A helical minibinder against the heat resistant RNA dependent ATPase of Thermus thermophilus

A proline in a helix marks this site on the heat resistant RNA dependent ATPase of Thermus thermophilus. Its ring adjoins a nonpolar surface of alanine, valine, leucine and glycine, bordered by loops that offer a serine hydroxyl and backbone groups. All structures and binding effects described here are computed predictions, not measurements.

The target sequence is: GAMAERSLLTGEEGWRTYKATGPALSLPALVALLKGQGLEVGKVAEAEGGFYVDLRPEARPEVAGLRLEPARRVEGLLEIPSRTRRPARA

The starting binder, 70 residues long, is: SKSRLERLAEEFYEYAETDEDRAKELGRQMLAEAGGDLIPIMRVLENGGDLEAFYYAAERIMEIDAELNQ

Modelled complex:
């Protein structure tokens, strides 16, 4: 089609950016919960007031314990500092 | 001092890849301990392993959770 949704994080076609919030939520936990609900997860990022995550436009994200809302347009805010880190073990 | 949930997560990691029946039982105990709330479980799993191990364990826990609710 002529119109395709684009990620607000990357500009990539085929993604709808959501803002995700939840108590004591980390970025890895967010990704795990979304994938566990069968959702394809694209780019993710931390931001003021929450986390942003790309999901497929046809997704109906309903994850217990998370609030997921379509993100509004965010101009010039592509640098998002990480606030949650997991120790790496390899 | 470690919480019971943290201790279960450590034991879960110990068996997750080697003893499916025991891992399932530990996952059920974690879910019962957390009252079915996945968030505190994700926190203890995240703290207890590296990212690759965490994603594997999280997937296993959510499979067990789905099984219990269906």
């Amino acid at each position: 089609g002529a119109m395709a949704e684009r990620s607000l994080l990357t500009g990539e076609e085929g993604w709808r950016t959501y803002k995700a919030t939840g108590p004591a939520l980390s970025l890895p936990a967010l990704v795990a919960l979304l994938k566990g609900q069968g959702l394809e997860v694209g780019k993710v990022a931390e931001a003021e007031g929450g986390f942003y995550v790309d999901l497929r436009p046809e997704a109906r994200p309903e994850v217990a314990g998370l609030r997921l809302e379509p993100a509004r347009r965010v101009e010039g805010l592509l640098e998002i500092p990480s606030r949650t880190r997991r120790p790496a073990r390899a | 001092s470690k919480s019971r949930l943290e201790r279960l997560a450590e034991e879960f990691y110990e068996y997750a890849e080697t003893d499916e029946d025991r891992a399932k039982e530990l996952g059920r105990q974690m879910l019962a301990e957390a009252g079915g709330d996945l968030i505190p479980i994700m926190r203890v799993l995240e703290n207890g392993g590296d990212l690759e191990a965490f994603y594997y364990a999280a997937e296993r826990i959510m499979e067990i959770d789905a099984e219990l609710n269906q």

The binder meets the target with its third and fourth helices. Each candidate is made from the incumbent, the best design so far, and compared with it.

The first candidate carries Ile39Tyr in the third helix, where isoleucine grazes target Pro23, Ala24, Leu25, Leu33 and Leu66. The replacement appears to impair predicted binding. No reliable model of the complex emerges, but the space beside these loops may be too tight for an aromatic ring.

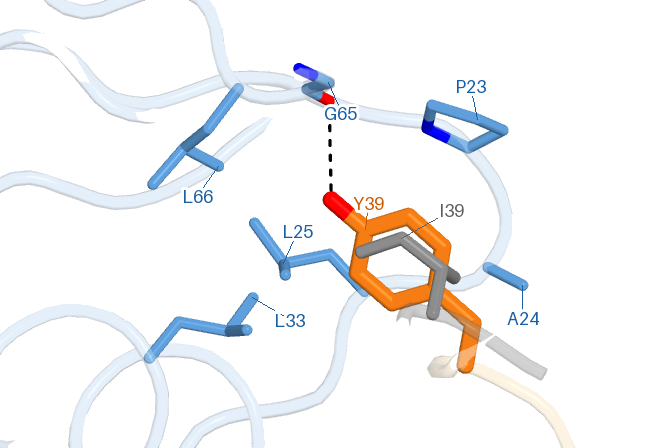
Binder Ile39Tyr, with the old side chain gray, the new one orange, and target Pro23, Ala24, Leu25, Leu33, Gly65 and Leu66 blue. Each close-up shows one of several predicted models, with close polar atoms joined by dashes; only those that persist from model to model count as bonds in the text.

The next candidate repeats Ile39Tyr and adds Leu45Tyr and Asn47Asp, at third-helix positions with no lasting target contact. Predicted affinity worsens greatly, and the binder's placement is uncertain. The added ring or charge may disturb the helix, though their effects cannot be separated.

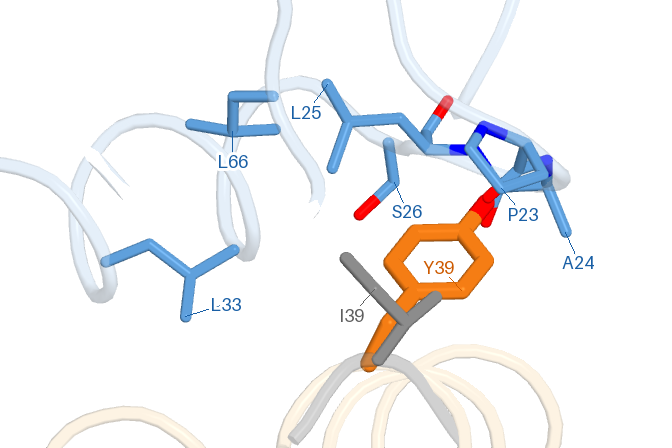
Binder Ile39Tyr, overlaid on the earlier pose, near target Pro23, Ala24, Leu25, Ser26, Leu33 and Leu66.

Leu38Val, Leu51Val and Phe54Leu come together. Binder Leu38 rests against target Leu33, binder Leu51 against target Pro28, and binder Phe54 against target Pro28, Ala29 and Ala32. The expectation is that this set weakens binding. The new contacts are unresolved, but each side chain shrinks and probably covers less of the nonpolar surface.

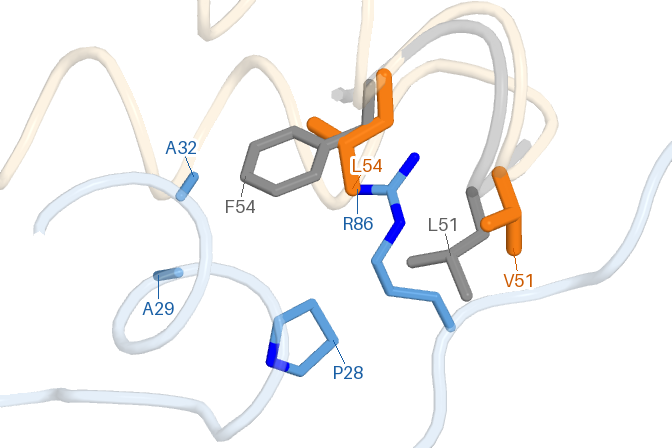
Binder Phe54Leu and Leu51Val, overlaid on the earlier pose, near target Pro28, Ala29, Ala32 and Arg86.

Leu51Phe alone changes the fourth-helix leucine that meets target Pro28. For this candidate, predicted binding is lower, with no dependable bound arrangement. Aromatic rings often stack well on proline, but this position may lack room for one.

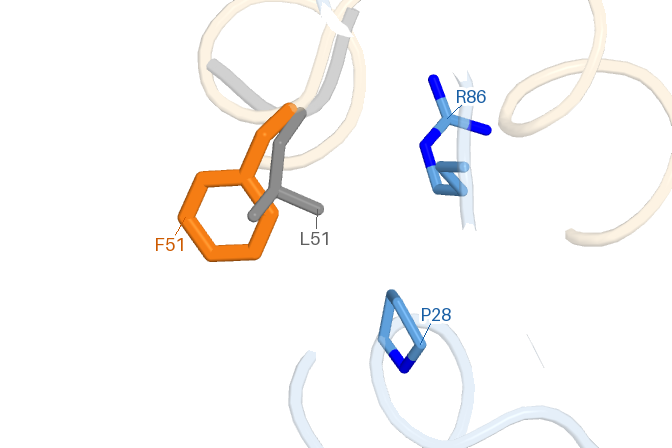
Binder Leu51Phe, overlaid on the earlier pose, with target Pro28 and Arg86.

Ala16Val alters a binder loop residue that lies away from the target. It appears to improve predicted binding, and the candidate becomes the incumbent. Valine also stays clear of the target, while binder Met62 loses its contact with target Ala32. The contacts do not explain the gain; better packing within the binder is one possibility.

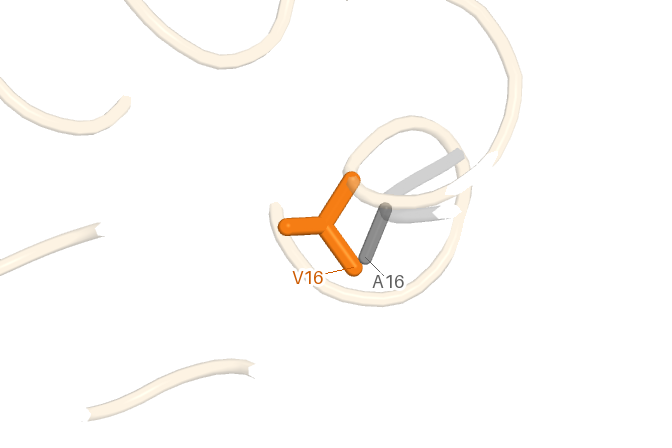
Binder Ala16Val, with no target residue near enough to draw.

On this background, Leu38Gly, Phe54Met and Met62Ala replace residues that touch, respectively, target Leu33, target Pro28 and Ala32, and target Leu33 and Gly36. Computed affinity falls sharply, and the complex cannot be modelled with confidence. Lost nonpolar bulk is a likely cause, and glycine may also loosen the third helix.

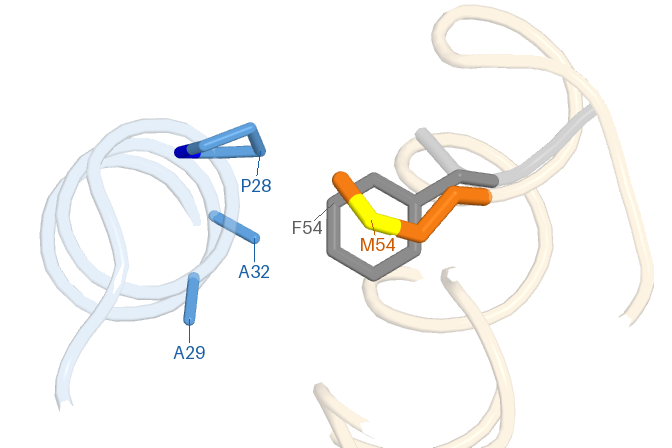
Binder Phe54Met, overlaid on the earlier pose, with target Pro28, Ala29 and Ala32.

Ala58Val enlarges a fourth-helix residue that just brushes target Ala32. The prediction is that it weakens binding greatly. No trustworthy pose results. Valine branches close to the backbone and may hold the two helices apart where alanine lets them approach.

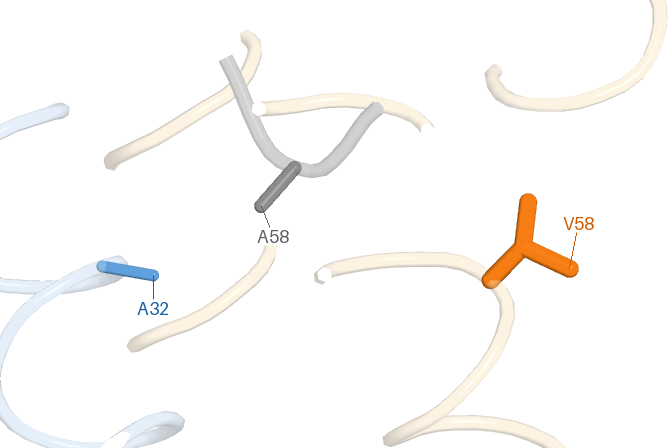
Binder Ala58Val, overlaid on the earlier pose, opposite target Ala32.

Another candidate combines Leu38Ala, Arg43Lys and Phe54Leu. In the incumbent, Leu38 meets target Leu33, Arg43 hydrogen-bonds to the backbone of target Ala24, and Phe54 covers target Pro28 and Ala32. For this combination, modelled binding is lower. Binder Lys43 keeps the hydrogen bond and Leu54 keeps the ring's partners, but Ala38 scarcely reaches target Leu33. Binder Tyr55 and Ala58 gain packing against target Lys35 and Ala32, respectively, which seemingly does not make up for the smaller side chains.

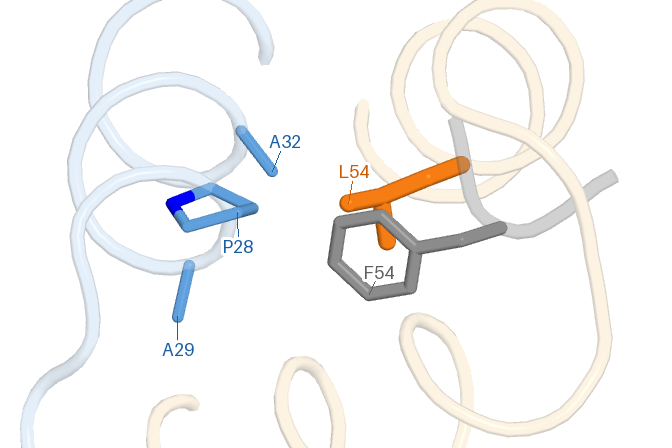
Binder Phe54Leu with target Pro28, Ala29 and Ala32.

Ile39Arg, Arg43Glu and Phe54Trp change the isoleucine now lying against target Gly65, the arginine bonded to target Ala24, and the ring over target Pro28 and Ala32. Together they appear to impair predicted binding severely, leaving the pose undetermined. Glutamate cannot donate a hydrogen bond as arginine does, and the other replacements may crowd the interface; any of them could contribute.

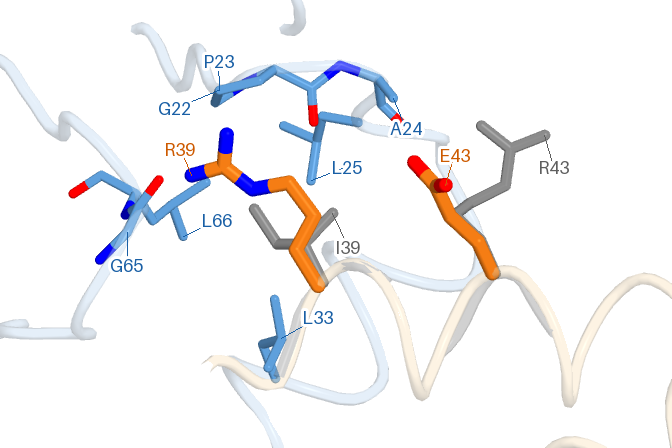
Binder Ile39Arg and Arg43Glu, overlaid on the earlier pose, near target Pro23, Ala24, Leu25, Leu33, Gly65 and Leu66.

Met42Ala, Glu46Pro and Ala58Gly follow. Binder Met42 lies across target Ala29 and Leu33, binder Glu46 hydrogen-bonds to target Ser26 and leans on target Pro28, and binder Ala58 skims target Ala32. Predicted affinity drops steeply, with no well-defined complex. The set removes packing surface and a hydrogen-bond acceptor, and both proline and glycine probably destabilize their helices.

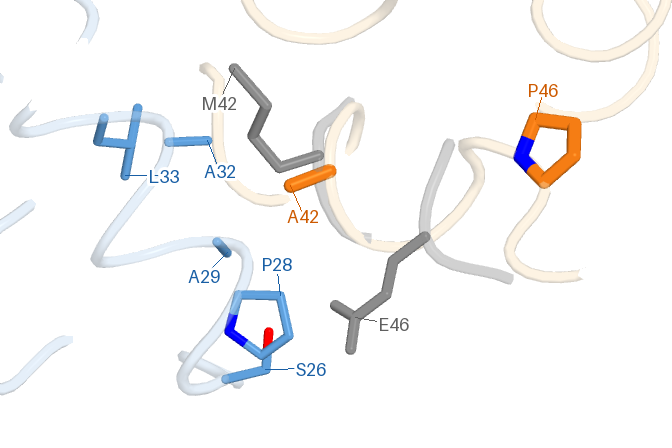
Binder Met42Ala and Glu46Pro, overlaid on the earlier pose, with target Ser26, Pro28, Ala29, Ala32 and Leu33.

Leu31Ile falls in the binder's second helix, where leucine makes no sustained target contact. It is expected to strengthen binding, and it joins Ala16Val in the incumbent. Isoleucine is likewise outside the interface, so the contacts offer no explanation. Its different branching might adjust how the binder's helices fit together.

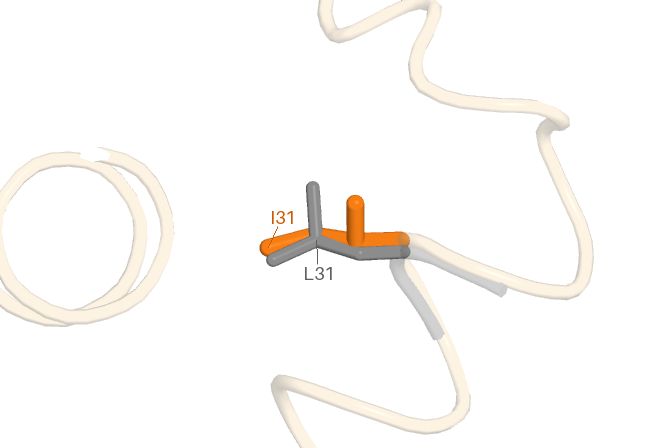
Binder Leu31Ile, with no target residue within drawing range.

Met42Leu exchanges the third-helix methionine that spans target Ala29 and Leu33. For this replacement, predicted binding is much lower. Leucine touches the same residues, so the partners alone do not account for the loss. Methionine's long, flexible, unbranched chain may follow this surface more closely.

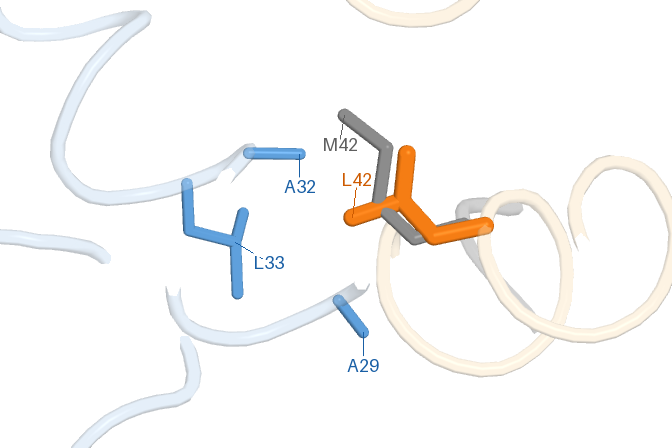
Binder Met42Leu with target Ala29, Ala32 and Leu33.

Arg43Tyr replaces the arginine that bonds to the backbone of target Ala24 and, in this incumbent, also rests on target Ser26. It appears to impair computed binding greatly, and no convincing pose is found. The rigid ring probably cannot bring a donor to the target backbone as arginine and lysine can.

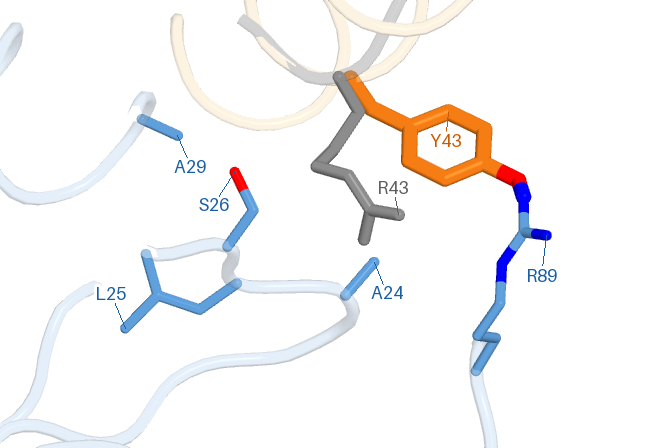
Binder Arg43Tyr with target Ala24, Leu25, Ser26, Ala29 and Arg89.

Leu38Val, Glu46Ser and Phe54Leu shorten the leucine on target Leu33, the glutamate on target Ser26 and Pro28, and the phenylalanine on target Pro28 and Ala32. Modelled affinity worsens markedly, and the new contacts cannot be assigned. Serine may be too short to reach target Ser26, but the other two replacements also occur in an earlier unfavorable set, so the cause is not isolated.

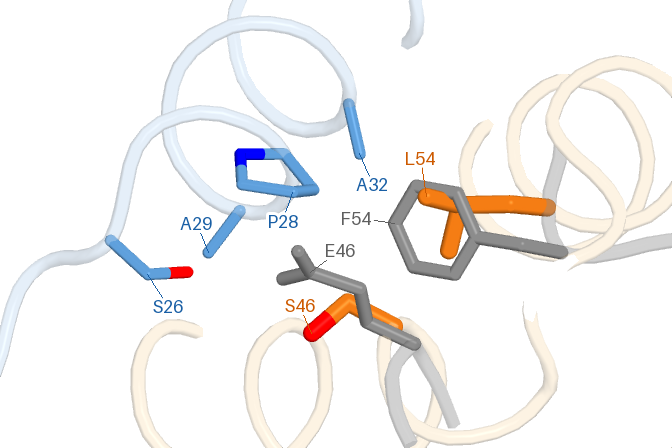
Binder Glu46Ser and Phe54Leu with target Ser26, Pro28, Ala29 and Ala32.

Pro40Ala, Gly48Ala and Met62Gln arrive together. The proline and glycine sit in the third helix without engaging the target, while the fourth-helix methionine touches target Leu33 and Gly36. The prediction is that binding strengthens, and all three enter the incumbent. Binder Gln62 trades methionine's packing for a hydrogen bond to the backbone of target Ala32. Alanine also suits a helix better than proline or glycine does, so the gain may come from the bond, a steadier helix, or both.

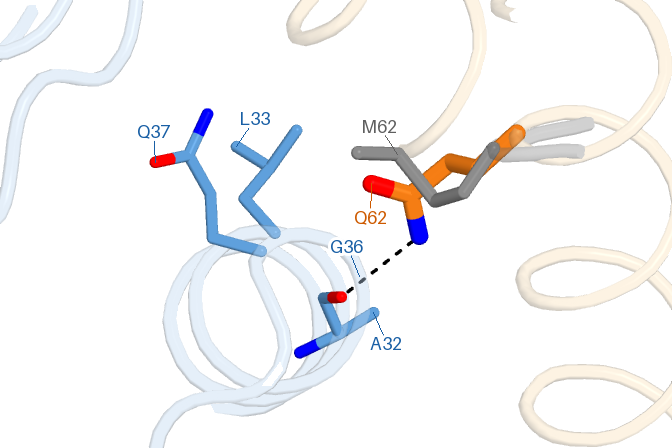
Binder Met62Gln with target Ala32, Leu33, Gly36 and Gln37.

Met42Phe puts a ring in place of the methionine on target Ala29 and Leu33. For this candidate, computed binding is lower. Phenylalanine keeps those partners and adds target Ala32, while binder Ile39 gains target Leu33 and binder Phe54 gains target Ala29. Added contacts need not mean a better fit: like leucine, the ring may conform less well than methionine.

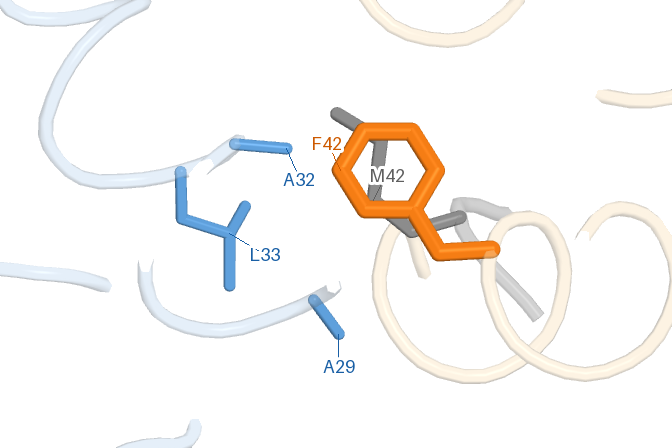
Binder Met42Phe with target Ala29, Ala32 and Leu33.

Arg43Tyr recurs on the present incumbent, whose arginine still bonds to the backbone of target Ala24 and touches target Ser26. It again appears to impair predicted binding severely. The binder shifts on the target, and tyrosine finds no stable partner. This suggests that arginine helps to fix the binder's position.

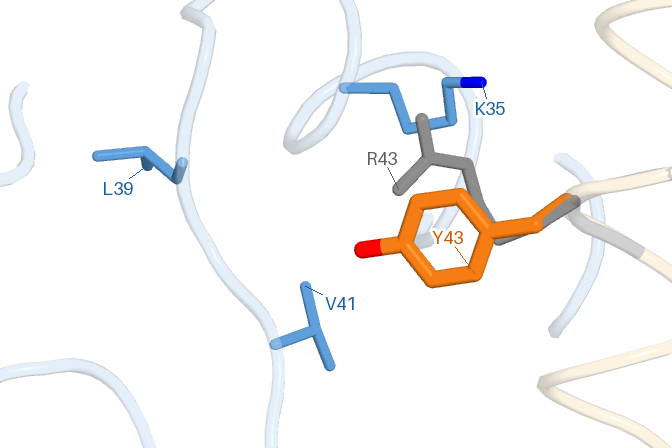
Binder Arg43Tyr, with the old binder overlaid on the new pose, near target Lys35, Leu39 and Val41.

Asp21Glu lengthens an acidic side chain in the binder's second helix, away from the interface. Predicted affinity is roughly maintained, and the incumbent stays. Glutamate keeps the charge and also remains out of contact, which plausibly explains why little changes.

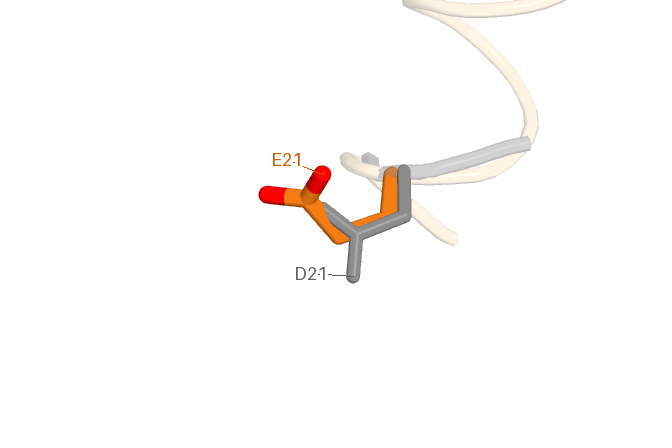
Binder Asp21Glu, with no target residue close enough to show.

The best design overall carries Ala16Val, Leu31Ile, Pro40Ala, Gly48Ala and Met62Gln. It is predicted to bind far better than the starting design, and its interface is modelled with confidence.

Its sequence is: SKSRLERLAEEFYEYVETDEDRAKELGRQMIAEAGGDLIAIMRVLENAGDLEAFYYAAERIQEIDAELNQ

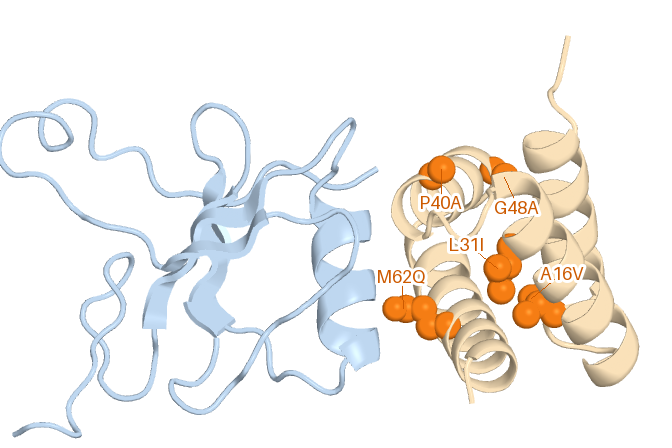
The whole final complex, with the target pale blue, the binder pale orange, and side chains that differ from the start as orange spheres.

The predictions favor a binder that lays closely fitted nonpolar side chains over the target's helix. Binder Leu51, Phe54 and Tyr55 gather around target Pro28, with both rings reaching target Ala32 and the tyrosine also meeting target Val31. Binder Leu38 and Met42 cover target Leu33, the methionine extending to target Ala29, and binder Ile39 lies against target Gly65 and Leu66. Flexible methionine is preferred to leucine or phenylalanine at binder position 42, and small alanine to valine at position 58.

Around this patch, the favored design places long polar side chains: binder Arg43 bonds to the backbone of target Ala24, binder Glu46 to target Ser26, and binder Gln62 to the backbone of target Ala32. Of these, only the arginine is tested by a single replacement. Away from the interface, the predictions favor binder Val16 and Ile31 and, in company with Gln62, Ala40 and Ala48. They disfavor tyrosine at binder positions 39 and 43, phenylalanine at 51, and combinations that shrink several interface side chains at once.